Interface mutations in an antibody Fv directed at head decoration protein D

The starting design is an antibody Fv that sits with both variable domains against its target, a Glycomyces protein annotated as bacteriophage lambda head decoration protein D. None of these binders has been made or assayed, and all structures and binding effects are predictions.

Target sequence: MKLKLDVSDVTFMVSLAPVAKEYDGKHQTDKDGSLKWTTELIALGSSEDEGASVIKVVTTGEKPNLPKGQPVSVVDLEAVPWVSKQGTLGTAYRAAAINLAKAGK

Starting design: VH: QVKLVESGGGVVQPGRSLRLSCEASGFTSTVKGVHWVRQAPGKGLEWVAVIYFNRNIKYYADSVKGRFTISRDNSKNTVFMQMDSLRAEDTAVYYCHRKRTRGGGWIDYWGQGTLVTVSS VL: DIQMTQSPSTLSASVGDRVTITCRASQFIDSRLAWYQQKPGKAPKLLIYKADKLASGVPSRFSGSGSETHFTLTISSLQPDDVATYYCQEIYSLGKTFGQGTKVEIK

Computed backbone of the complex, before any changes:
Amino acid sequence: MKLKLDVSDVTFMVSLAPVAKEYDGKHQTDKDGSLKWTTELIALGSSEDEGASVIKVVTTGEKPNLPKGQPVSVVDLEAVPWVSKQGTLGTAYRAAAINLAKAGK
Amino acid sequence: QVKLVESGGGVVQPGRSLRLSCEASGFTSTVKGVHWVRQAPGKGLEWVAVIYFNRNIKYYADSVKGRFTISRDNSKNTVFMQMDSLRAEDTAVYYCHRKRTRGGGWIDYWGQGTLVTVSS
Amino acid sequence: DIQMTQSPSTLSASVGDRVTITCRASQFIDSRLAWYQQKPGKAPKLLIYKADKLASGVPSRFSGSGSETHFTLTISSLQPDDVATYYCQEIYSLGKTFGQGTKVEIK
Repeated sequence: MKLKLDVSDVTFMVSLAPVAKEYDGKHQTDKDGSLKWTTELIALGSSEDEGASVIKVVTTGEKPNLPKGQPVSVVDLEAVPWVSKQGTLGTAYRAAAINLAKAGK
Repeated sequence: QVKLVESGGGVVQPGRSLRLSCEASGFTSTVKGVHWVRQAPGKGLEWVAVIYFNRNIKYYADSVKGRFTISRDNSKNTVFMQMDSLRAEDTAVYYCHRKRTRGGGWIDYWGQGTLVTVSS
Repeated sequence: DIQMTQSPSTLSASVGDRVTITCRASQFIDSRLAWYQQKPGKAPKLLIYKADKLASGVPSRFSGSGSETHFTLTISSLQPDDVATYYCQEIYSLGKTFGQGTKVEIK
């Protein structure tokens, strides 16, 4: 079950630059053979009452060029809840793209 | 009644340390984010640091990074800022600052400020 | 860090005048901008958040506008109580950078 997230009131900043998503030493791909990348982001809500979160977001294709500390926009963010063998709950995050925030026109 | 109170300011020589405290009271819910903002005498506001308690996220202005450490007492609504290797340019009134969402819009809270003077 | 530049540095106007203060960001900050008022010897007070939204308890003669990198604070009819220094602040990044301030005085 995938949950599409409304992030119009969320600000994202790069916490750690993109790295290859690996399993057992191998760079993972999607079903089409595109390489997977993990970027760690800090997510800030619309008010201080919401606090801050750290999420790891997976994208596919070319390695994004996202320096640490840069504000970014996240396109089509999805949350995928999962349960481990031990019954531990977790959430995987995916996005179509992560882009550097542009200067205004 | 919501209140923020800073303490721990004083006069110190360059290279010395001070520890500031910010105590929060009167909040009906746990404070999740607290900022430090400073103002040098006759100058403008400068943002210094933030702590977000819910994930222990900390961020610092470049001017203080590596010298200042923000922390929290988990058992109390108290935030600390340890200021090491103090310089003359750190002389300022230090405020703690918080915003919250209310039905009529945002409201913010500031302490009265605590003065730090770094001089020989 | 995001740079925030205010203009003018000092502004002198008459009671009843319309006053406009500008703030420019060095990069895109969407509408994530706040305005503050500070009177001498006092802590600042939030006036405007998210570029154009009035904070709780702020008089309606204050308004904000702008987006992306260019923002304004307007006082529609200056009152004696509005003598203060005004600051913009980006609330887009973790760094929350302030502008350098604009001092408003009455002639």

Numbering is sequential along each chain and follows no antibody scheme. Binder residues carry the prefix VH or VL, and unprefixed residues belong to the target.

VH surrounds the target's segment from L44 to A52, which includes the acidic pair E48 and D49. VH Y52 lies against L44, G51 and A52, VH H35 hydrogen-bonds to E48, and VH R98 forms a salt bridge with D49. On the light-chain side, VL R32 hydrogen-bonds to T11 and the D9 backbone, VL Y92 rests on T11, P71 and A101, and VL L94 covers the hydrophobic strand residues M13, I42 and L44. Each step mutates the working design, the best found so far, and is compared with it.

1. VL R32K, VL Y92F and VL L94M together make the Fv far more likely to bind, by the model. VL K32 exchanges the arginine's hydrogen bonds for ones to the backbone of V7 and V10. Lacking the hydroxyl, VL F92 leaves T11 and lies along P71, V72, S73 and A101, while the flexible VL M94 keeps M13 and L44 and trades I42 for T11. A better nonpolar fit may contribute, although no single mutation can be credited. All three enter the working design.

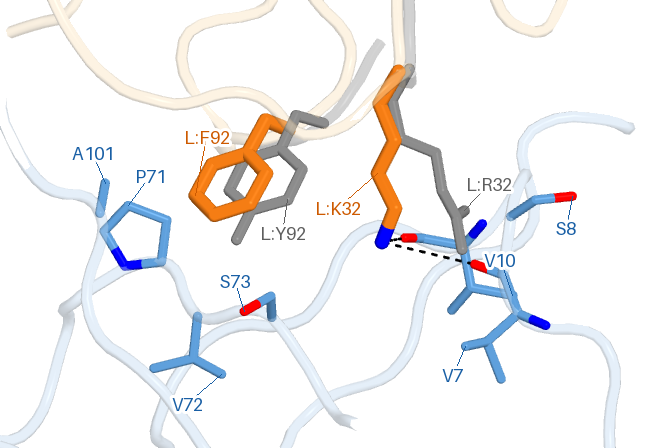
VL Y92F and VL R32K near V7, V10, P71 and A101, with the old binder laid onto the new pose, old side chains gray, new ones orange and target residues blue. These views use one predicted model apiece and draw its polar contacts as dashes; the text follows the consensus of the predictions, so the two can differ.

2. With VH K99P and VH R100E, the model finds binding far less likely. The backbone hydrogen bonds from VH K99 to E48 disappear, as does the salt bridge from VH R100 to D49. Proline has no amide hydrogen to donate, and glutamate brings negative charge to an acidic patch, so either could be responsible.

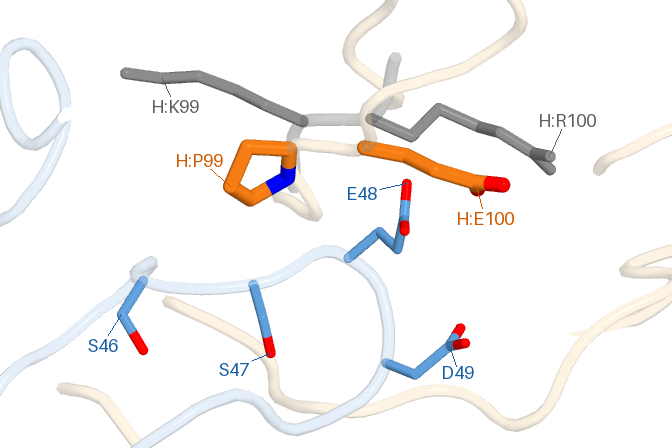
VH K99P and VH R100E beside S46, S47, E48 and D49.

3. The pair VH Y52R and VH T101V gives a variant far less likely to bind, by the model. Beforehand, VH Y52 contacts L44, G51 and A52 and hydrogen-bonds to the G45 backbone, while VH T101 only grazes S47. The variant cannot be placed reliably on the target, so its contacts are unknown and the loss cannot be assigned to either mutation.

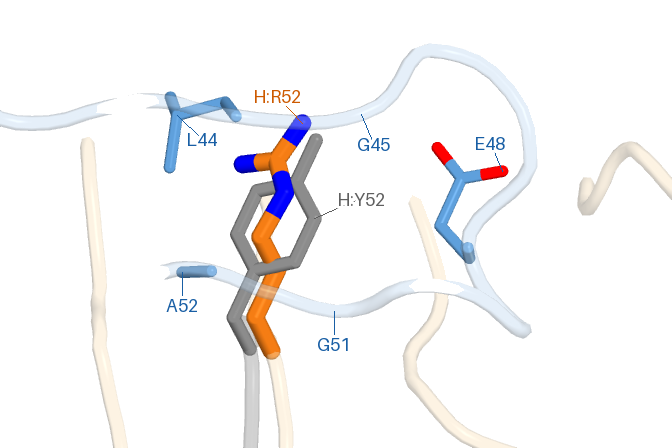
VH Y52R near L44, G45, E48 and A52, with the variant laid onto the earlier pose.

4. Predicted binding becomes far less likely after VH R55Y and VL K50H. The tyrosine extends the arginine's contact with A52 to S53 and V54. The histidine stays against D9 but loses the lysine's contact with S8 and its salt bridge with D6. Replacing a positive charge with a shorter, mostly neutral side chain near two aspartates may cost more than the added packing returns.

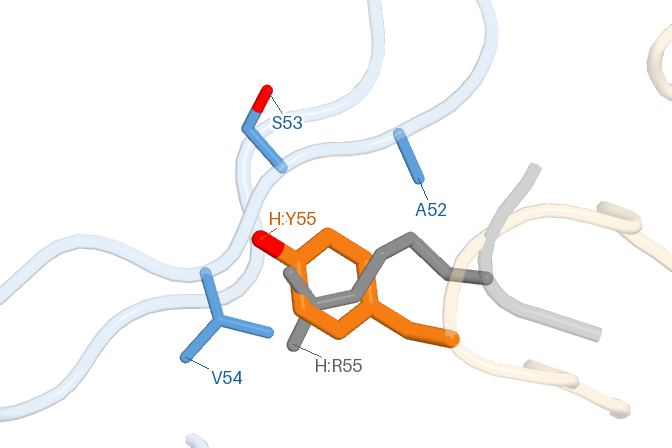
VH R55Y alongside A52, S53 and V54.

5. VL F92I and VL M94K leave the Fv far less likely to bind in the model, which settles on no dependable pose. The first removes the ring lying along P71 to S73, and the second puts a charge where methionine meets T11, M13 and L44. Both plausibly disturb largely nonpolar packing.

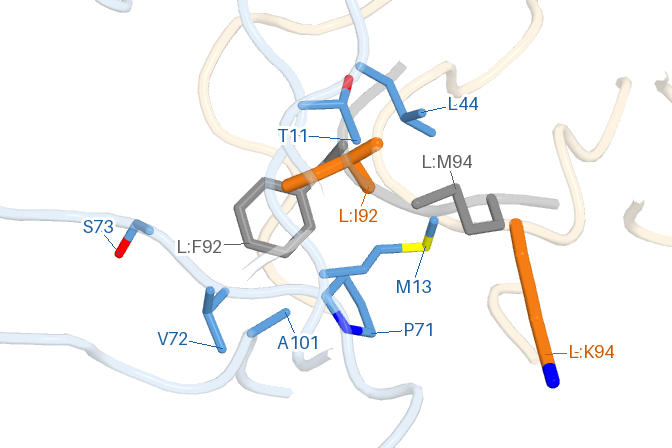
VL F92I and VL M94K with M13, L44, P71 and A101.

6. A variant carrying VH V34M, VH R55Y and VH K99R is less likely to bind, by the model. VH M34 is as marginal to E48 as the valine, VH R99 preserves the backbone bonds to E48, and VH Y55 again spans A52 to V54. Elsewhere, hydrogen bonds to E48 and S46 appear, while contacts with L44 and D9 are lost. These mixed changes do not explain the result, though VH R55Y has now accompanied two declines.

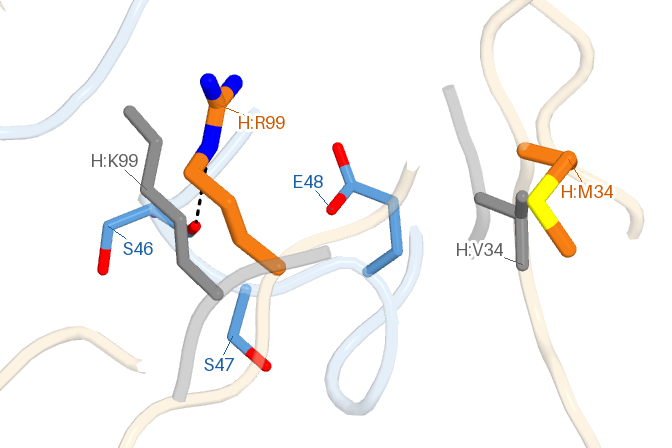
VH K99R and VH V34M near S46, S47 and E48.

7. Combining VH Y52N, VL F92I and VL K96R makes binding far less likely, according to the model. Two aromatic rings are removed, one from L44, G51 and A52 and the other from the P71 surface, and the lysine that hydrogen-bonds to T11 becomes bulkier. Lost packing is a reasonable inference, but there is no trustworthy pose to check it against.

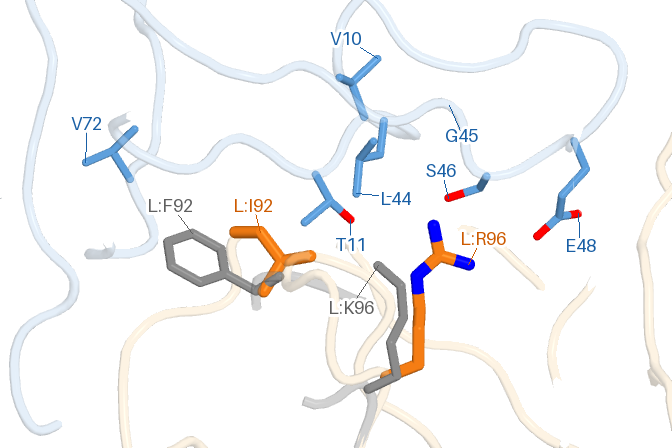
VL F92I and VL K96R near T11, L44 and V72, with the variant laid onto the earlier pose.

8. The model rates VL I91Q with VL F92T as far less likely to bind, and the variant's placement is uncertain. In the working design, VL I91 touches D9 and bonds to T11 through its own backbone. Threonine is probably too small to cover the surface under VL F92, and every replacement of that ring has come with a large decline, always alongside other mutations.

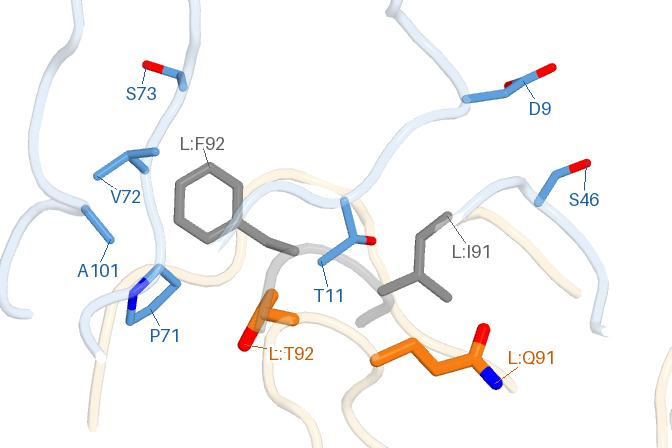
VL F92T and VL I91Q with D9, T11, P71 and A101.

9. VL I91L and VL K96F make the Fv more likely to bind, by the model. VL L91 keeps the backbone hydrogen bond to T11 but gives up the D9 contact. VL F96 loses the lysine's hydrogen bond to T11 and only brushes T11 and L44. The contacts offer no clear explanation, although a neutral ring may suit the surroundings of L44 better than a charge. Both mutations are carried forward.

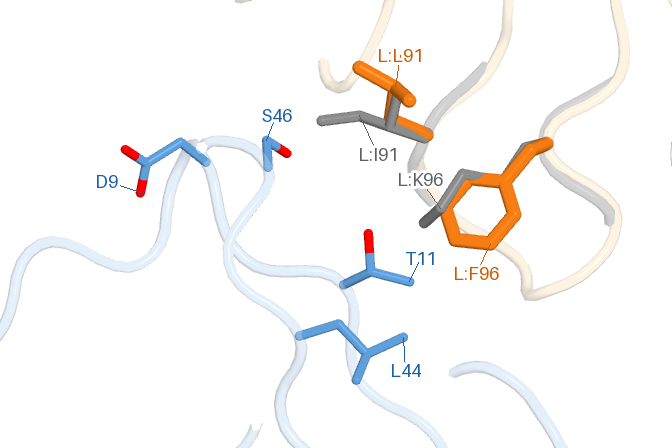
VL I91L and VL K96F beside D9, T11, L44 and S46.

10. With VH Y52R and VH K99R, modelled binding is more likely. VH R52 retains the tyrosine's contacts, including the bond to the G45 backbone, and also reaches E48. VH R99 keeps its backbone bond with E48 and adds packing against S46 and S47, while nearby VH K32 gains a hydrogen bond to E48 and a salt bridge with D49. Extra positive charge plausibly suits this acidic segment. Each mutation appears in an earlier decline (steps 3 and 6), which suggests that the accompanying residues matter. Both join the working design.

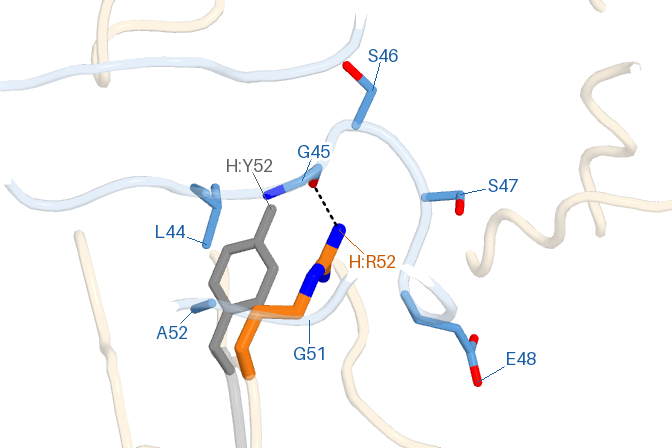
VH Y52R with L44, G45, E48, G51 and A52.

11. VH K32R and VL F96M yield a design that the model considers less likely to bind. VH R32 reproduces the lysine's interactions with E48 and D49. VL F96, which by now rests against both T11 and L44, gives way to a methionine that reaches only T11. Reduced cover of L44 is a possible cause, though the step does not isolate it.

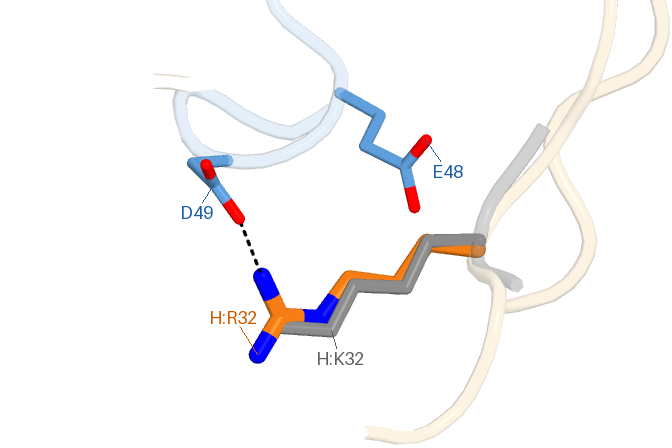
VH K32R next to E48 and D49.

12. After VH Y59E, VH R99S and VL F28L, the Fv is far less likely to bind, by the model, and has no reliable pose. The original side chains all supply packing: VH Y59 against M13 and I42, VH R99 against S46 and S47, and VL F28 against A101. Each replacement is smaller, and glutamate seems a poor partner for a hydrophobic patch.

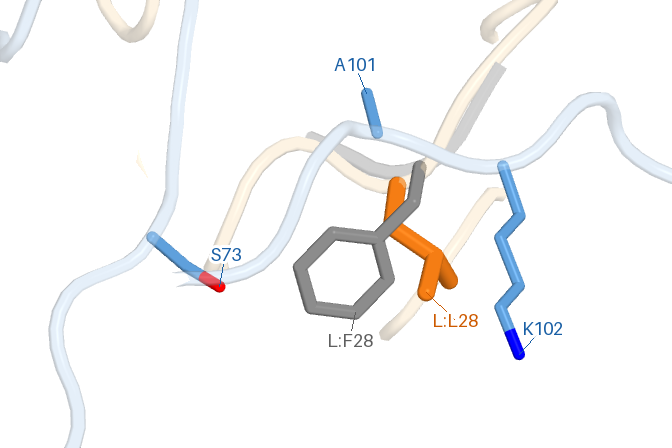
VL F28L near S73, A101 and K102, with the variant laid onto the earlier pose.

13. Introducing VH R52H and VH R99Y makes predicted binding less likely. VH Y99 keeps the arginine's contacts, whereas the shorter VH H52 keeps the packing but loses the hydrogen bond to G45. The salt bridge between VH K32 and D49 also goes. Since packing is largely preserved, the decline may reflect lost charge and polar bonding.

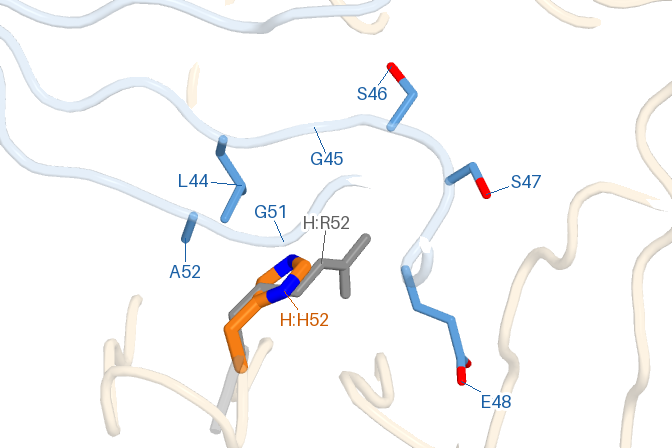
VH R52H near L44, G45, E48 and A52.

14. VH R100K paired with VL F96V is far less likely to bind in the model. VH K100 still touches D49 but loses the arginine's salt bridge there and its contact with E48, and the small VL V96 holds neither T11 nor L44. VH R98 gains a bridge to D49 as VH K32 loses its own. Conserving charge thus need not conserve interactions, though the missing ring could matter as much.

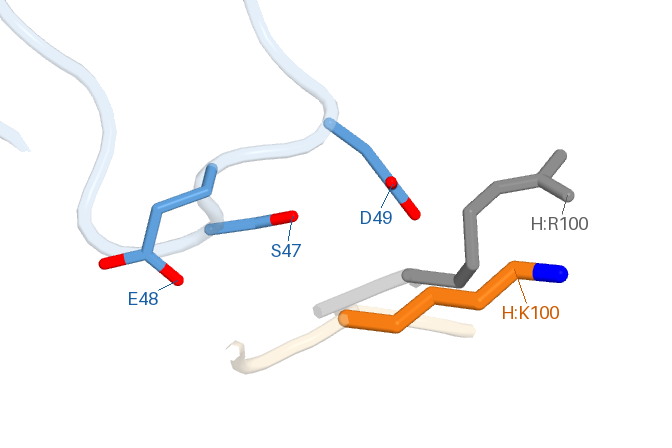
VH R100K beside S47, E48 and D49.

15. By the model, VH T30A, VH R99T and VL Q27F make binding far less likely. Before mutation, VH T30 scarcely reaches E48, VH R99 lies along S46 to E48, and VL Q27 meets A101. A short, branched threonine may be a poor substitute for that arginine, but without a credible pose the cause remains open.

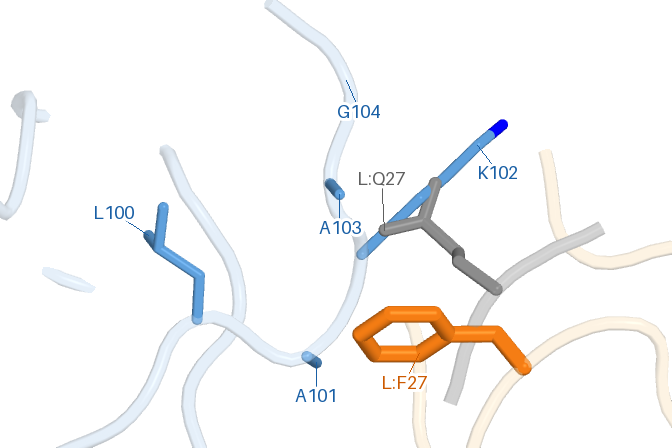
VL Q27F beside the target's segment from L100 to G104.

16. The combination of VH R52F, VH R55N and VH Y59D is computed to be far less likely to bind. VH F52 stays against L44, G51 and A52, but exchanges E48 for E50 and loses the bond to G45. VH D59 loses M13 and I42, and VH K32 loses its bonds to E48 and D49. VH N55 replaces a glancing contact with a hydrogen bond to the A52 backbone, apparently too little to compensate.

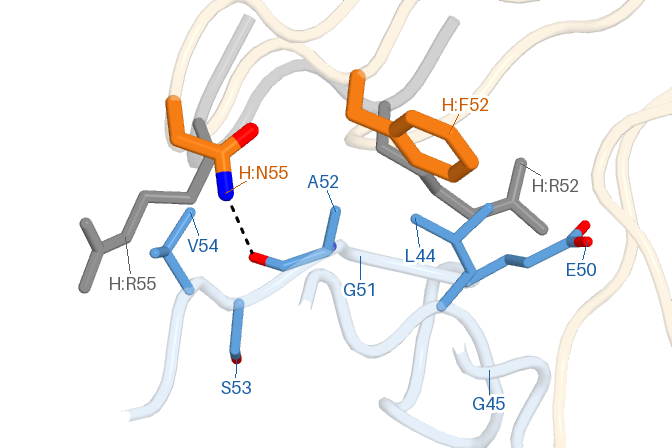
VH R52F and VH R55N with L44, E50, G51, A52 and V54.

17. VH R98K and VL S93Y render the Fv far less likely to bind, by the model. In the working design, VH R98 forms a salt bridge with E48 and VL S93 sits against P71. Lysine may miss the arginine's geometry, or tyrosine may crowd the proline, but the variant's pose is too uncertain to tell.

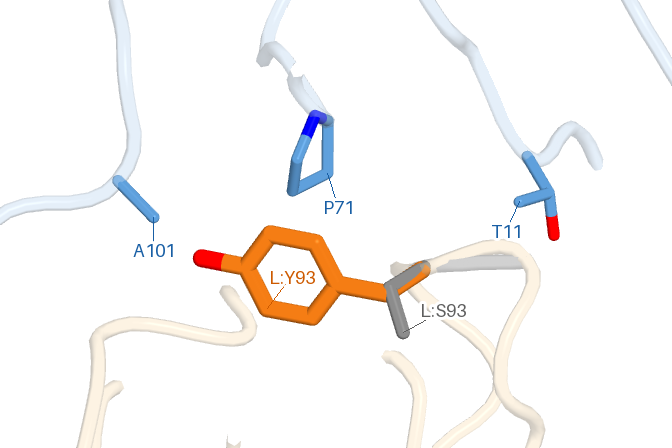
VL S93Y near T11, P71 and A101, with the variant laid onto the earlier pose.

18. With VH V34M, VH R52W and VH R55G, the model finds the Fv far less likely to bind. VH position 34 has no stable target contact before or after, and VH G55 loses a faint touch on A52 and V54. VH W52 covers L44, G45, G51 and A52 but lacks the G45 hydrogen bond and the E48 contact, and VH K32 again loses its bonds to E48 and D49. Bulk alone seems insufficient at VH position 52, although glycine may also loosen the loop.

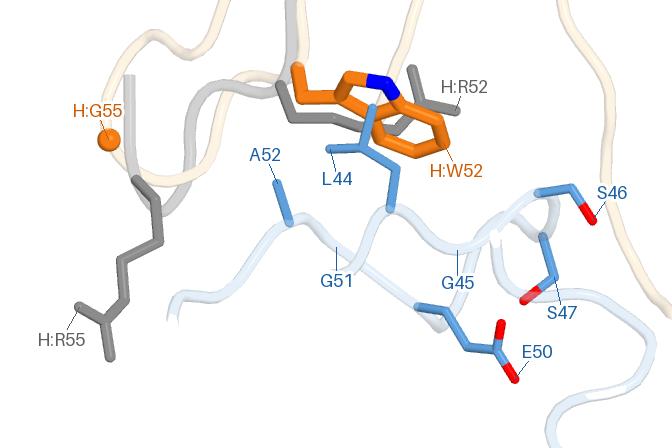
VH R52W and VH R55G near L44, G45, G51 and A52.

The best design overall is the working design from step 10, which is far more likely to bind than the starting design, by the model, and has a confidently predicted interface. It carries VH Y52R, VH K99R, VL R32K, VL I91L, VL Y92F, VL L94M and VL K96F.

Final design: VH: QVKLVESGGGVVQPGRSLRLSCEASGFTSTVKGVHWVRQAPGKGLEWVAVIRFNRNIKYYADSVKGRFTISRDNSKNTVFMQMDSLRAEDTAVYYCHRRRTRGGGWIDYWGQGTLVTVSS VL: DIQMTQSPSTLSASVGDRVTITCRASQFIDSKLAWYQQKPGKAPKLLIYKADKLASGVPSRFSGSGSETHFTLTISSLQPDDVATYYCQELFSMGFTFGQGTKVEIK

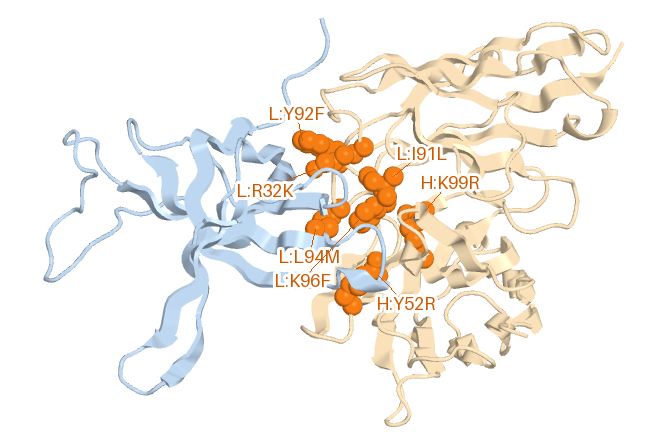
The whole final complex, with the target pale blue, the binder pale orange and side chains that differ from the start shown as orange spheres.

The predictions favor a binder that meets the target's acidic patches with positive charge. Around E48 and D49, this means VH K32 and the arginines VH R52, VH R98, VH R99 and VH R100. VH position 52 appears to want a side chain that both covers L44 and hydrogen-bonds to the G45 backbone, as arginine and tyrosine do and histidine, phenylalanine and tryptophan do not. Near the target's amino terminus, VL K50 pairs with D9 and VL K32 bonds to the backbone of V7 and V10.

On the target's strands, the predictions favor large aromatic or nonpolar side chains: VL F92 along P71 to S73, and VL M94, VL F96 and VH Y59 over the surface formed by T11, M13, I42 and L44. They disfavor shrinking those rings, placing charges against that hydrophobic surface, and introducing proline or glutamate into the VH loop facing E48 and D49. Because every step changes several residues, each of these preferences is an inference from combinations.